User: The target is a FAS1 domain-containing protein from Lupinus luteus.

Target sequence: MKNQASGVIGDFNKAQQDAGITIFVPRDAAFARLPQSLKIQSLPADKKALVIEYHAIHSYYGADILKILVNPFEPTLATEVTNATSFRFSIAQFKGYVVIHTGIGKRSVVMETIYDRKPLAIYSVSDVLLPRDIFQ

Starting minibinder: MKKVKVKVSKDFSLEVPEKYEEKQKKITKILKSSGESDIVSFLREVFKFIAELFSDDDSELFALAAIAAIMIVYNAKEKEEKKK

A model of the two together, with the target as the first chain:
């Protein structure tokens, strides 16, 4: 059952994708809430690069597309340098908000549009996106 | 926090916290000296560089990454315009 729902939603999202980049930037308050064990600066440089890449998608999602995007296994730039099944996250809508869930911590809410000019979109998010692949 | 303007192109500047100015100058050098024309490959090169920078602040990594992404897009557009 999961695979069929994901397949249908994934096909719709693929039809909506444009070439480009979408980046999610946690707000400063999100970093202040991180426990010491989850601080990104304590990681080796290669792991830090993966966390930065985990916040970026190899597609341009302008605000109109992002508001309707549903993908339980959205690939990231970190997916591309590791393997096809890793470093993914869920994007969906909840009560009119775009939410991202990584499997660790709270769901992160897309908040402000910082930059939106094709081929680049940048949004602030309420929580740091912590990849399960590193922090589980 | 004190901010400085970093010129990205003739008609576009970004305000960045002053403490990032030296690191942003290094990123700008990579941007101007790189032969990469593929925006994604360029972003990865710069993201690796940012990850290697010493920083006391986790938010700095993502602020530098966002600024670098904007600069990369503008640099690519300037190169295309110069070819015309």
């Amino acid at each position: 059952m999961k695979n069929q729902a994901s397949g249908v939603i994934g096909d719709f999202n693929k039809a909506q994708q444009d070439a480009g980049i979408t980046i999610f930037v946690p707000r400063d308050a999100a970093f202040a809430r991180l426990p010491q064990s989850l601080k990104i600066q304590s990681l080796p440089a290669d792991k830090k690069a993966l966390v930065i890449e985990y916040h970026a998608i190899h597609s341009y999602y302008g605000a109109d597309i992002l508001k309707i995007l549903v993908n339980p296994f959205e690939p990231t730039l970190a997916t591309e340098v590791t393997n096809a099944t890793s470093f993914r996250f869920s994007i969906a809508q909840f009560k009119g908000y775009v939410v991202i869930h990584t499997g660790i911590g709270k769901r992160s809410v897309v908040m402000e549009t910082i930059y939106d000019r094709k081929p680049l979109a940048i949004y602030s998010v309420s929580d740091v996106l912590l990849p399960r692949d590193i922090f589980q | 926090m004190k901010k400085v303007k970093v010129k990205v192109s003739k008609d576009f500047s970004l305000e960045v916290p002053e403490k990032y100015e030296e690191k942003q100058k290094k990123i700008t050098k990579i941007l101007k000296s790189s032969g990469e024309s593929d925006i994604v490959s360029f972003l990865r090169e710069v993201f690796k560089f940012i990850a290697e920078l010493f920083s006391d602040d986790d938010s700095e990594l993502f602020a530098l990454a966002a600024i670098a992404a904007i600069m990369i897009v503008y640099n690519a557009k300037e190169k295309e315009e110069k070819k015309k």

Expert: All structures and mutation effects here are computed predictions, not measurements.

User: Does the binder mutant with p.Ile39Glu, p.Leu43Met and p.Phe62Leu retain less affinity than the starting template?

Expert: Yes, it is predicted to retain far less, and has no reliable bound pose. In the template, Phe62 nestles among target Pro26, Phe31, Ile40, Ile52 and His55, Leu43 meets target Ile21, and Ile39 grazes target Pro119. Leucine may underfill the hydrophobic pocket around Phe62, though no mutation can be singled out.

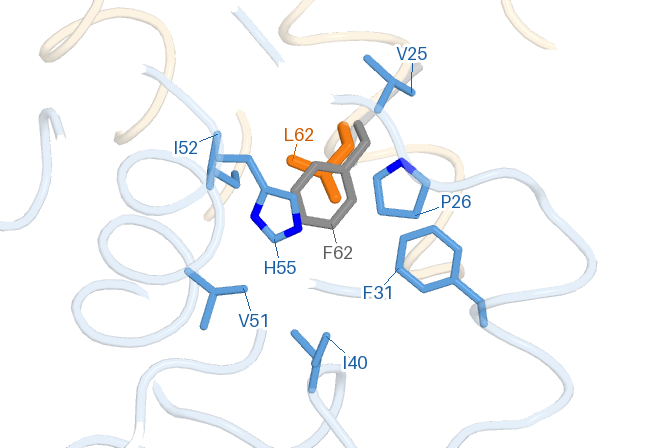
Binder p.Phe62Leu near target Phe31, Ile40 and Ile52, with the old side chain gray, the new orange and target residues blue. Throughout, dashed lines are the polar contacts of just the one model drawn; the text follows the consensus of the predictions, so the two can differ.

User: Is binding worse or better with p.Ser59Asp, p.Ile70Leu and p.Lys77Ser?

Expert: Far worse, by prediction, and the new contacts are uncertain. Template Ser59 rests on target Phe31, Ile70 lies against target Tyr115 and Ile122, and Lys77 skims target Lys118. A charge beside the phenylalanine ring, or different branching at position 70, could spoil the fit.

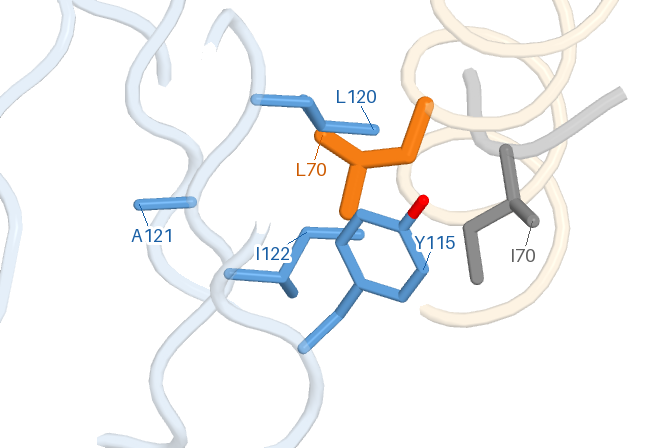
Binder p.Ile70Leu, overlaid on the template pose, near target Tyr115 and Ile122.

User: Do p.Arg44Thr, p.Phe62Tyr and p.Tyr74Arg reduce affinity?

Expert: Yes, predicted affinity falls sharply, with no dependable pose. Template Arg44 forms a salt bridge with target Glu80 and hydrogen-bonds to the backbone of target Leu77, probably beyond threonine's reach. The mutant also adds a hydroxyl at the hydrophobic pocket and replaces Tyr74, which hydrogen-bonds to target Arg117, with a potentially repelling positive charge.

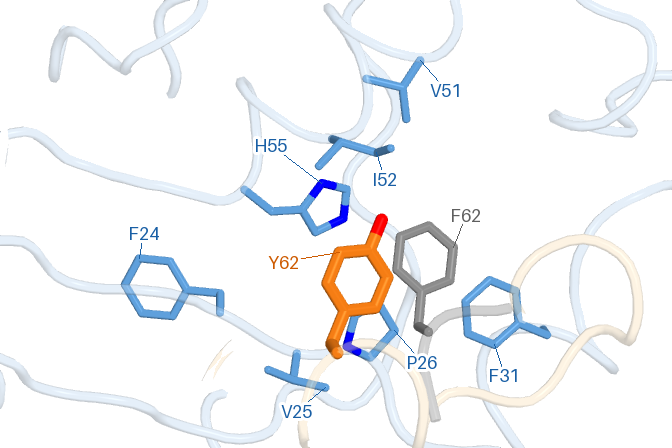
Binder p.Phe62Tyr near target Pro26, Phe31 and His55.

User: Does the mutant with p.Val40Arg, p.Glu52Ser and p.Phe62Leu retain less affinity?

Expert: Yes, much less is predicted, and its placement is unclear. Template Val40 sits against target Ile21 and His58, where arginine may be too large, while Glu52 only brushes target Ala45. Leucine at 62 is again a suspect, but again comes with other mutations.

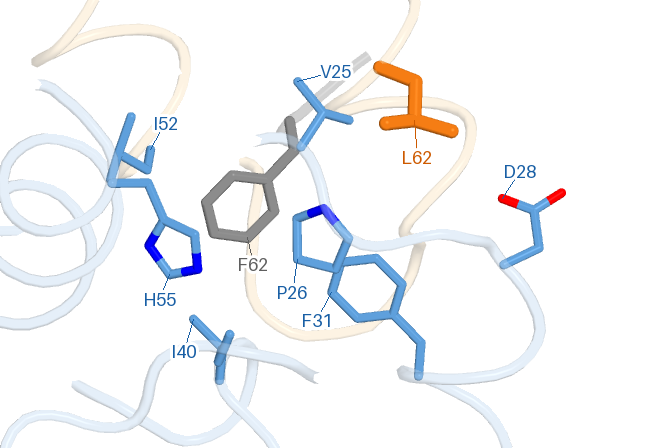
Binder p.Phe62Leu, overlaid on the template pose, near target Phe31, Ile40 and Ile52.

User: Is binding worse or better with p.Leu53Phe, p.Leu61Glu and p.Tyr74Pro?

Expert: Modelled binding is much worse, without a settled pose. Template Leu61 leans on target Gln41, and Leu53 hardly reaches target Lys48. Proline cannot make Tyr74's hydrogen bond and may distort the binder's third helix, although its share of the loss is unknown.

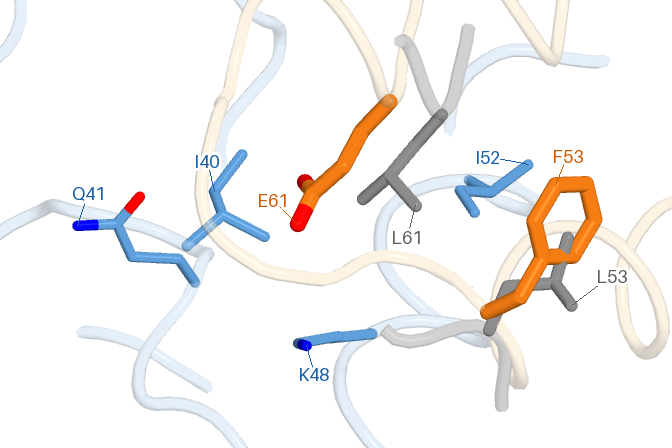
Binder p.Leu61Glu and p.Leu53Phe near target Gln41 and Lys48.

User: Does p.Val73Ser reduce affinity?

Expert: Yes, it reduces predicted affinity. Serine still touches target Leu120, but a small polar group probably covers that leucine less well than valine. Elsewhere, binder Arg44 loses its hydrogen bond to target Leu77.

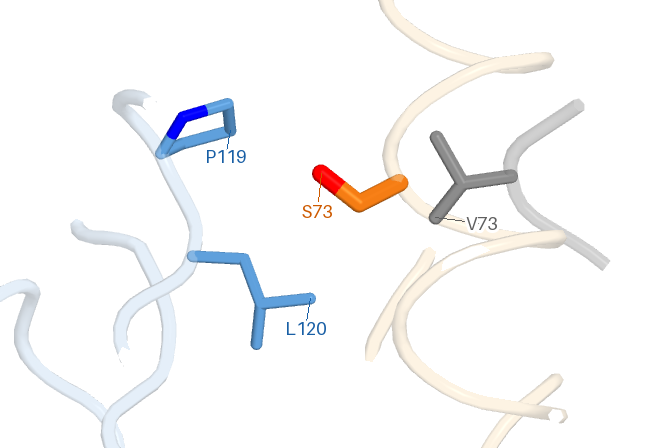
Binder p.Val73Ser near target Pro119 and Leu120.

User: Does the mutant with p.Arg44Val, p.Asp58Gln and p.Phe62Lys retain less affinity?

Expert: Yes, far less is expected, and no convincing complex emerges. Template Asp58 hydrogen-bonds to the backbone of target Ile40 and Gln41, a geometry the longer glutamine may miss. Valine cannot supply Arg44's salt bridge, and lysine at 62 would bring charge into a greasy pocket. Any of these could contribute.

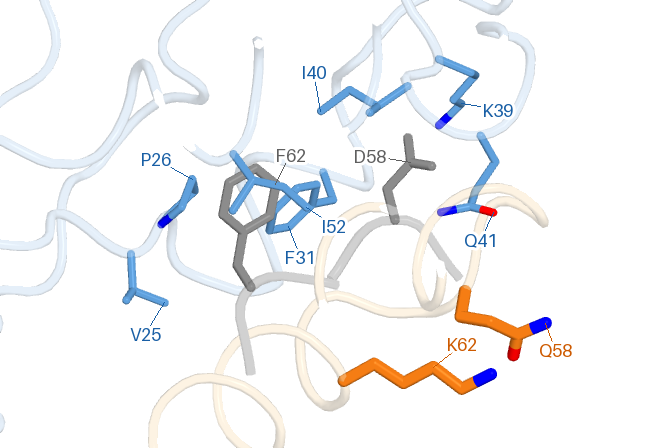
Binder p.Phe62Lys and p.Asp58Gln, overlaid on the template pose, near target Phe31, Ile40 and Gln41.

User: Is binding worse or better with p.Val40Ala, p.Asp57Glu and p.Ile70Glu?

Expert: Far worse in the prediction, which leaves the interface unresolved. Alanine offers target Ile21 less surface, and glutamate at 70 would put a charge against target Tyr115 and Ile122. Template Asp57 only grazes target Gln41, so it seems a less likely cause.

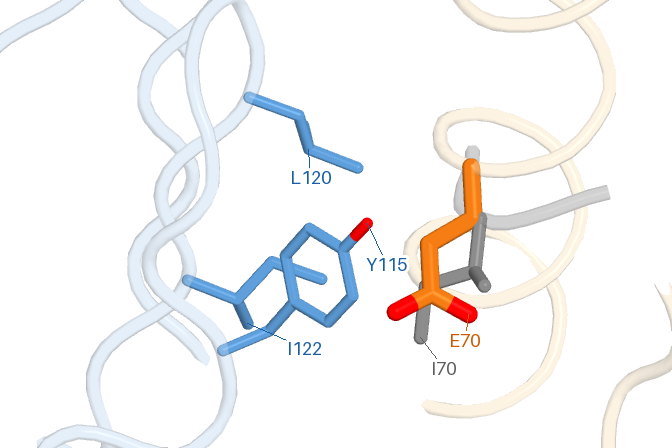
Binder p.Ile70Glu near target Tyr115, Leu120 and Ile122.

User: Do p.Arg44Lys, p.Ile50Ala and p.Val73His reduce affinity?

Expert: Yes, computed affinity drops steeply, and the pose is doubtful. Lysine keeps Arg44's charge but lacks its branched hydrogen-bonding tip. Histidine might also fit poorly against target Leu120, and alanine could lose Ile50's faint contact with target Ile52.

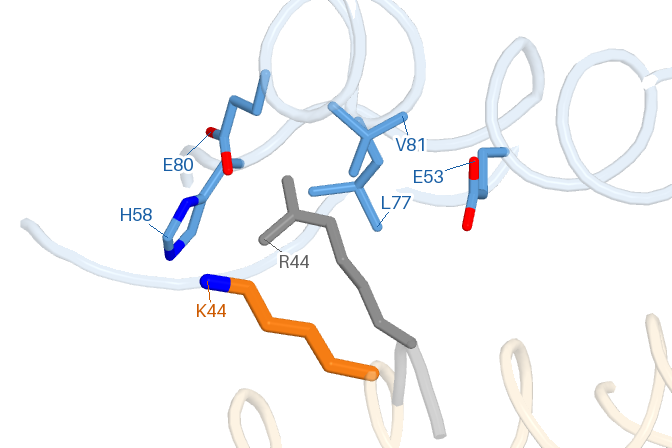
Binder p.Arg44Lys near target Glu53, Leu77 and Glu80.

User: Does the p.Val40His mutant retain less affinity?

Expert: Yes, it is predicted to retain less. Histidine keeps target His58, trades target Ile21 for Leu77, and hydrogen-bonds to target Glu80. Binder Ile70, Val73 and Tyr74 gain contacts too, but Arg44 loses its bond to the target Leu77 backbone. That bond and the Ile21 contact may outweigh the gains.

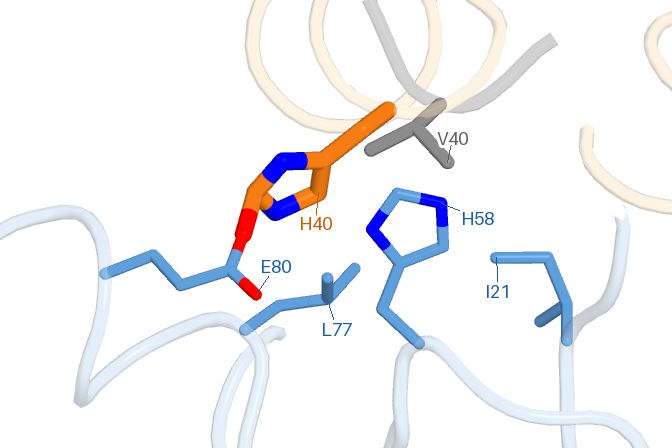
Binder p.Val40His near target Ile21, His58, Leu77 and Glu80.

User: Is binding worse or better with p.Phe47Arg?

Expert: Predicted binding is far worse, with no trustworthy pose. Template Phe47, on the second helix, lies against target Ile52 and Glu53. Although arginine could in principle pair with that glutamate, this lone mutation suggests the site needs a broad hydrophobic face.

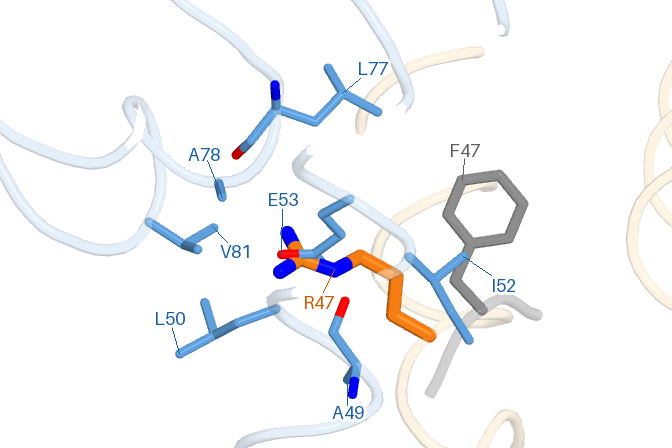
Binder p.Phe47Arg, overlaid on the template pose, near target Ile52 and Glu53.

User: Do p.Arg44Asn, p.Lys48Ala and p.Leu61Gln reduce affinity?

Expert: Yes, modelled affinity falls greatly, and the binder cannot be placed reliably. Losing Arg44's reach and charge is a plausible cause. However, binder Leu61's contact with target Gln41 and binder Lys48's light touch on target Ala49 are also at stake.

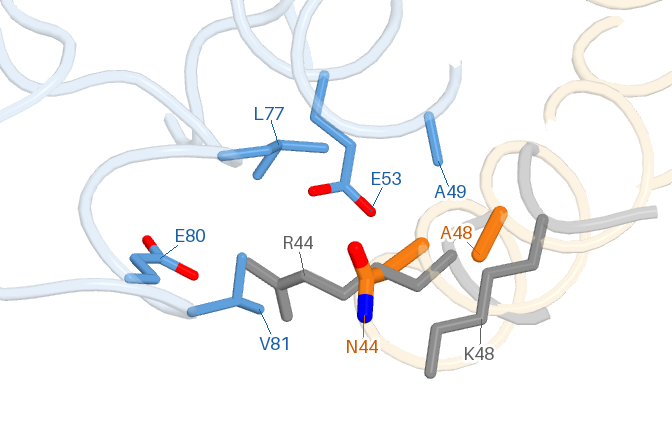
Binder p.Arg44Asn and p.Lys48Ala, overlaid on the template pose, near target Ala49, Glu53 and Glu80.

User: Does the p.Ser55Val mutant retain less affinity?

Expert: No, it is predicted to hold far more, and it replaces the starting design as the template. Ser55, in a binder loop, scarcely meets target Gln41. Valine settles against that residue and forms a backbone hydrogen bond with it, perhaps steadying the loop leading into the third helix.

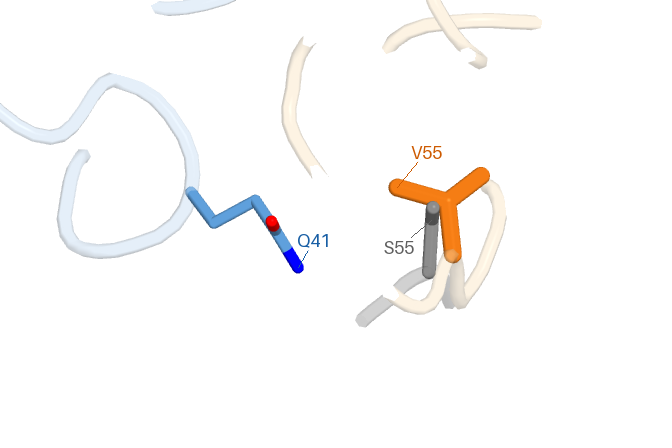
Binder p.Ser55Val beside target Gln41.

User: Is binding worse or better when p.Lys48Arg, p.Glu52Asn and p.Asn75Tyr are added?

Expert: Better, by prediction, so all three join the template. Binder position 48 goes from brushing target Ala49 to a salt bridge with target Glu53. Binder Asn52, like the glutamate, only skims target Ala45, and position 75 has no lasting target contact either way. The salt bridge could explain the gain, but is not tested alone.

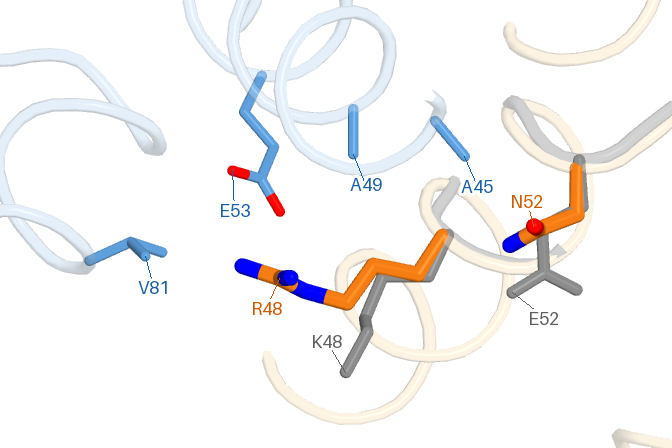
Binder p.Lys48Arg and p.Glu52Asn near target Ala45, Ala49 and Glu53.

User: Do p.Gln24Leu, p.Lys29Glu and p.Phe47Trp reduce affinity?

Expert: No, they raise predicted affinity and are carried forward. Trp47 keeps phenylalanine's contacts with target Ile52 and Glu53 and extends to target Ile23 and Ala56. Binder Arg44 takes over the Glu53 salt bridge from Arg48, and Tyr74 recovers its hydrogen bond to target Arg117. Binder positions 24 and 29 make no consistent target contact before or after, so the larger ring is a plausible but unproven cause.

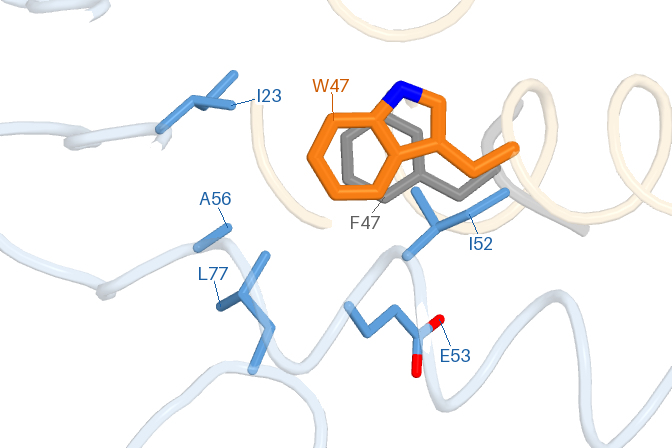
Binder p.Phe47Trp near target Ile23, Ile52, Glu53 and Ala56.

User: Does the mutant with p.Arg44His, p.Asp58Tyr and p.Ser59Ile retain less affinity than this template?

Expert: Yes, far less is predicted, so the template stands. His44 touches target Leu77 and Val81 but loses arginine's salt bridges and hydrogen bond. Tyr58 reaches target Leu34 but gives up the bond to target Gln41, while Ile59 adds target Asp28. Binder Leu61 gains target Ile52, but Phe62 parts from target Ile40 and Ala66 from target Ile122. The added packing apparently cannot offset these losses.

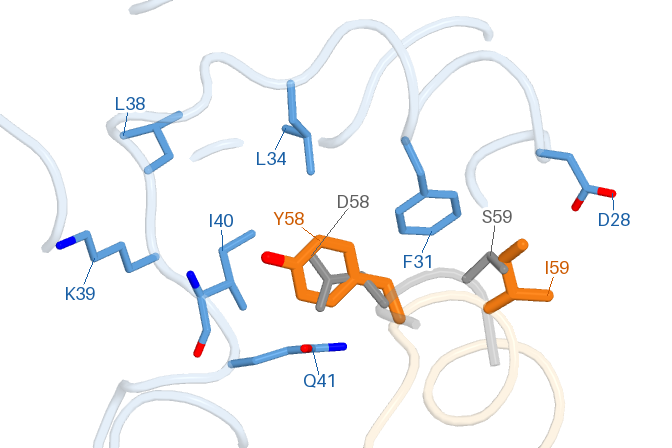
Binder p.Asp58Tyr and p.Ser59Ile near target Asp28, Phe31, Leu34 and Gln41.

User: Which design is best overall?

Expert: The template carrying p.Gln24Leu, p.Lys29Glu, p.Phe47Trp, p.Lys48Arg, p.Glu52Asn, p.Ser55Val and p.Asn75Tyr. It is predicted to bind far better than the start, with a confidently modelled interface.

Final sequence: MKKVKVKVSKDFSLEVPEKYEEKLKKITEILKSSGESDIVSFLREVWRFIANLFVDDDSELFALAAIAAIMIVYYAKEKEEKKK

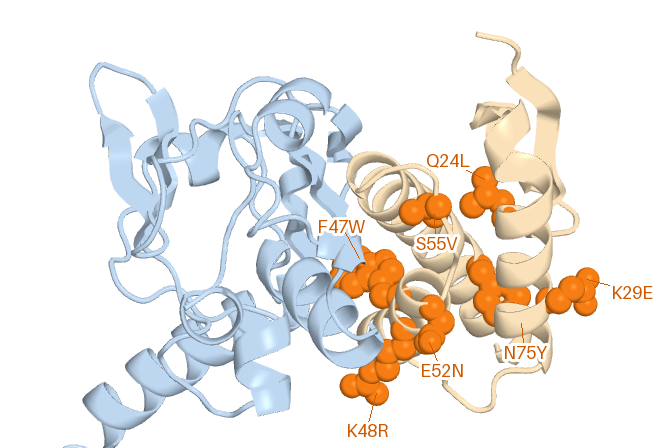
The final complex, with the target pale blue, the binder pale orange and mutated side chains as orange spheres.

User: What does this target want from a binder?

Expert: The predictions favor an aromatic core, with binder Trp47 against target Ile23, Ile52 and Ala56, and Phe62 in the pocket around target Phe31. Smaller hydrophobic groups surround it: binder Val40 and Leu43 on target Ile21, and Ala66, Ala69, Ile70 and Val73 over target Leu120 and Ile122. Valine at binder position 55, against target Gln41, gives the clearest single gain.

They also favor well-placed polar anchors: binder Arg44 for target Glu53, Glu80 and the Leu77 backbone, Asp58 for the backbone of target Ile40 and Gln41, and Tyr74 for target Arg117.

In the binder, they disfavor arginine at 47, histidine at 40 and serine at 73. Every mutant replacing Arg44, Asp58, Leu61, Phe62, Ile70 or Tyr74 also fares far worse, always alongside other mutations, so keeping those residues is the cautious choice.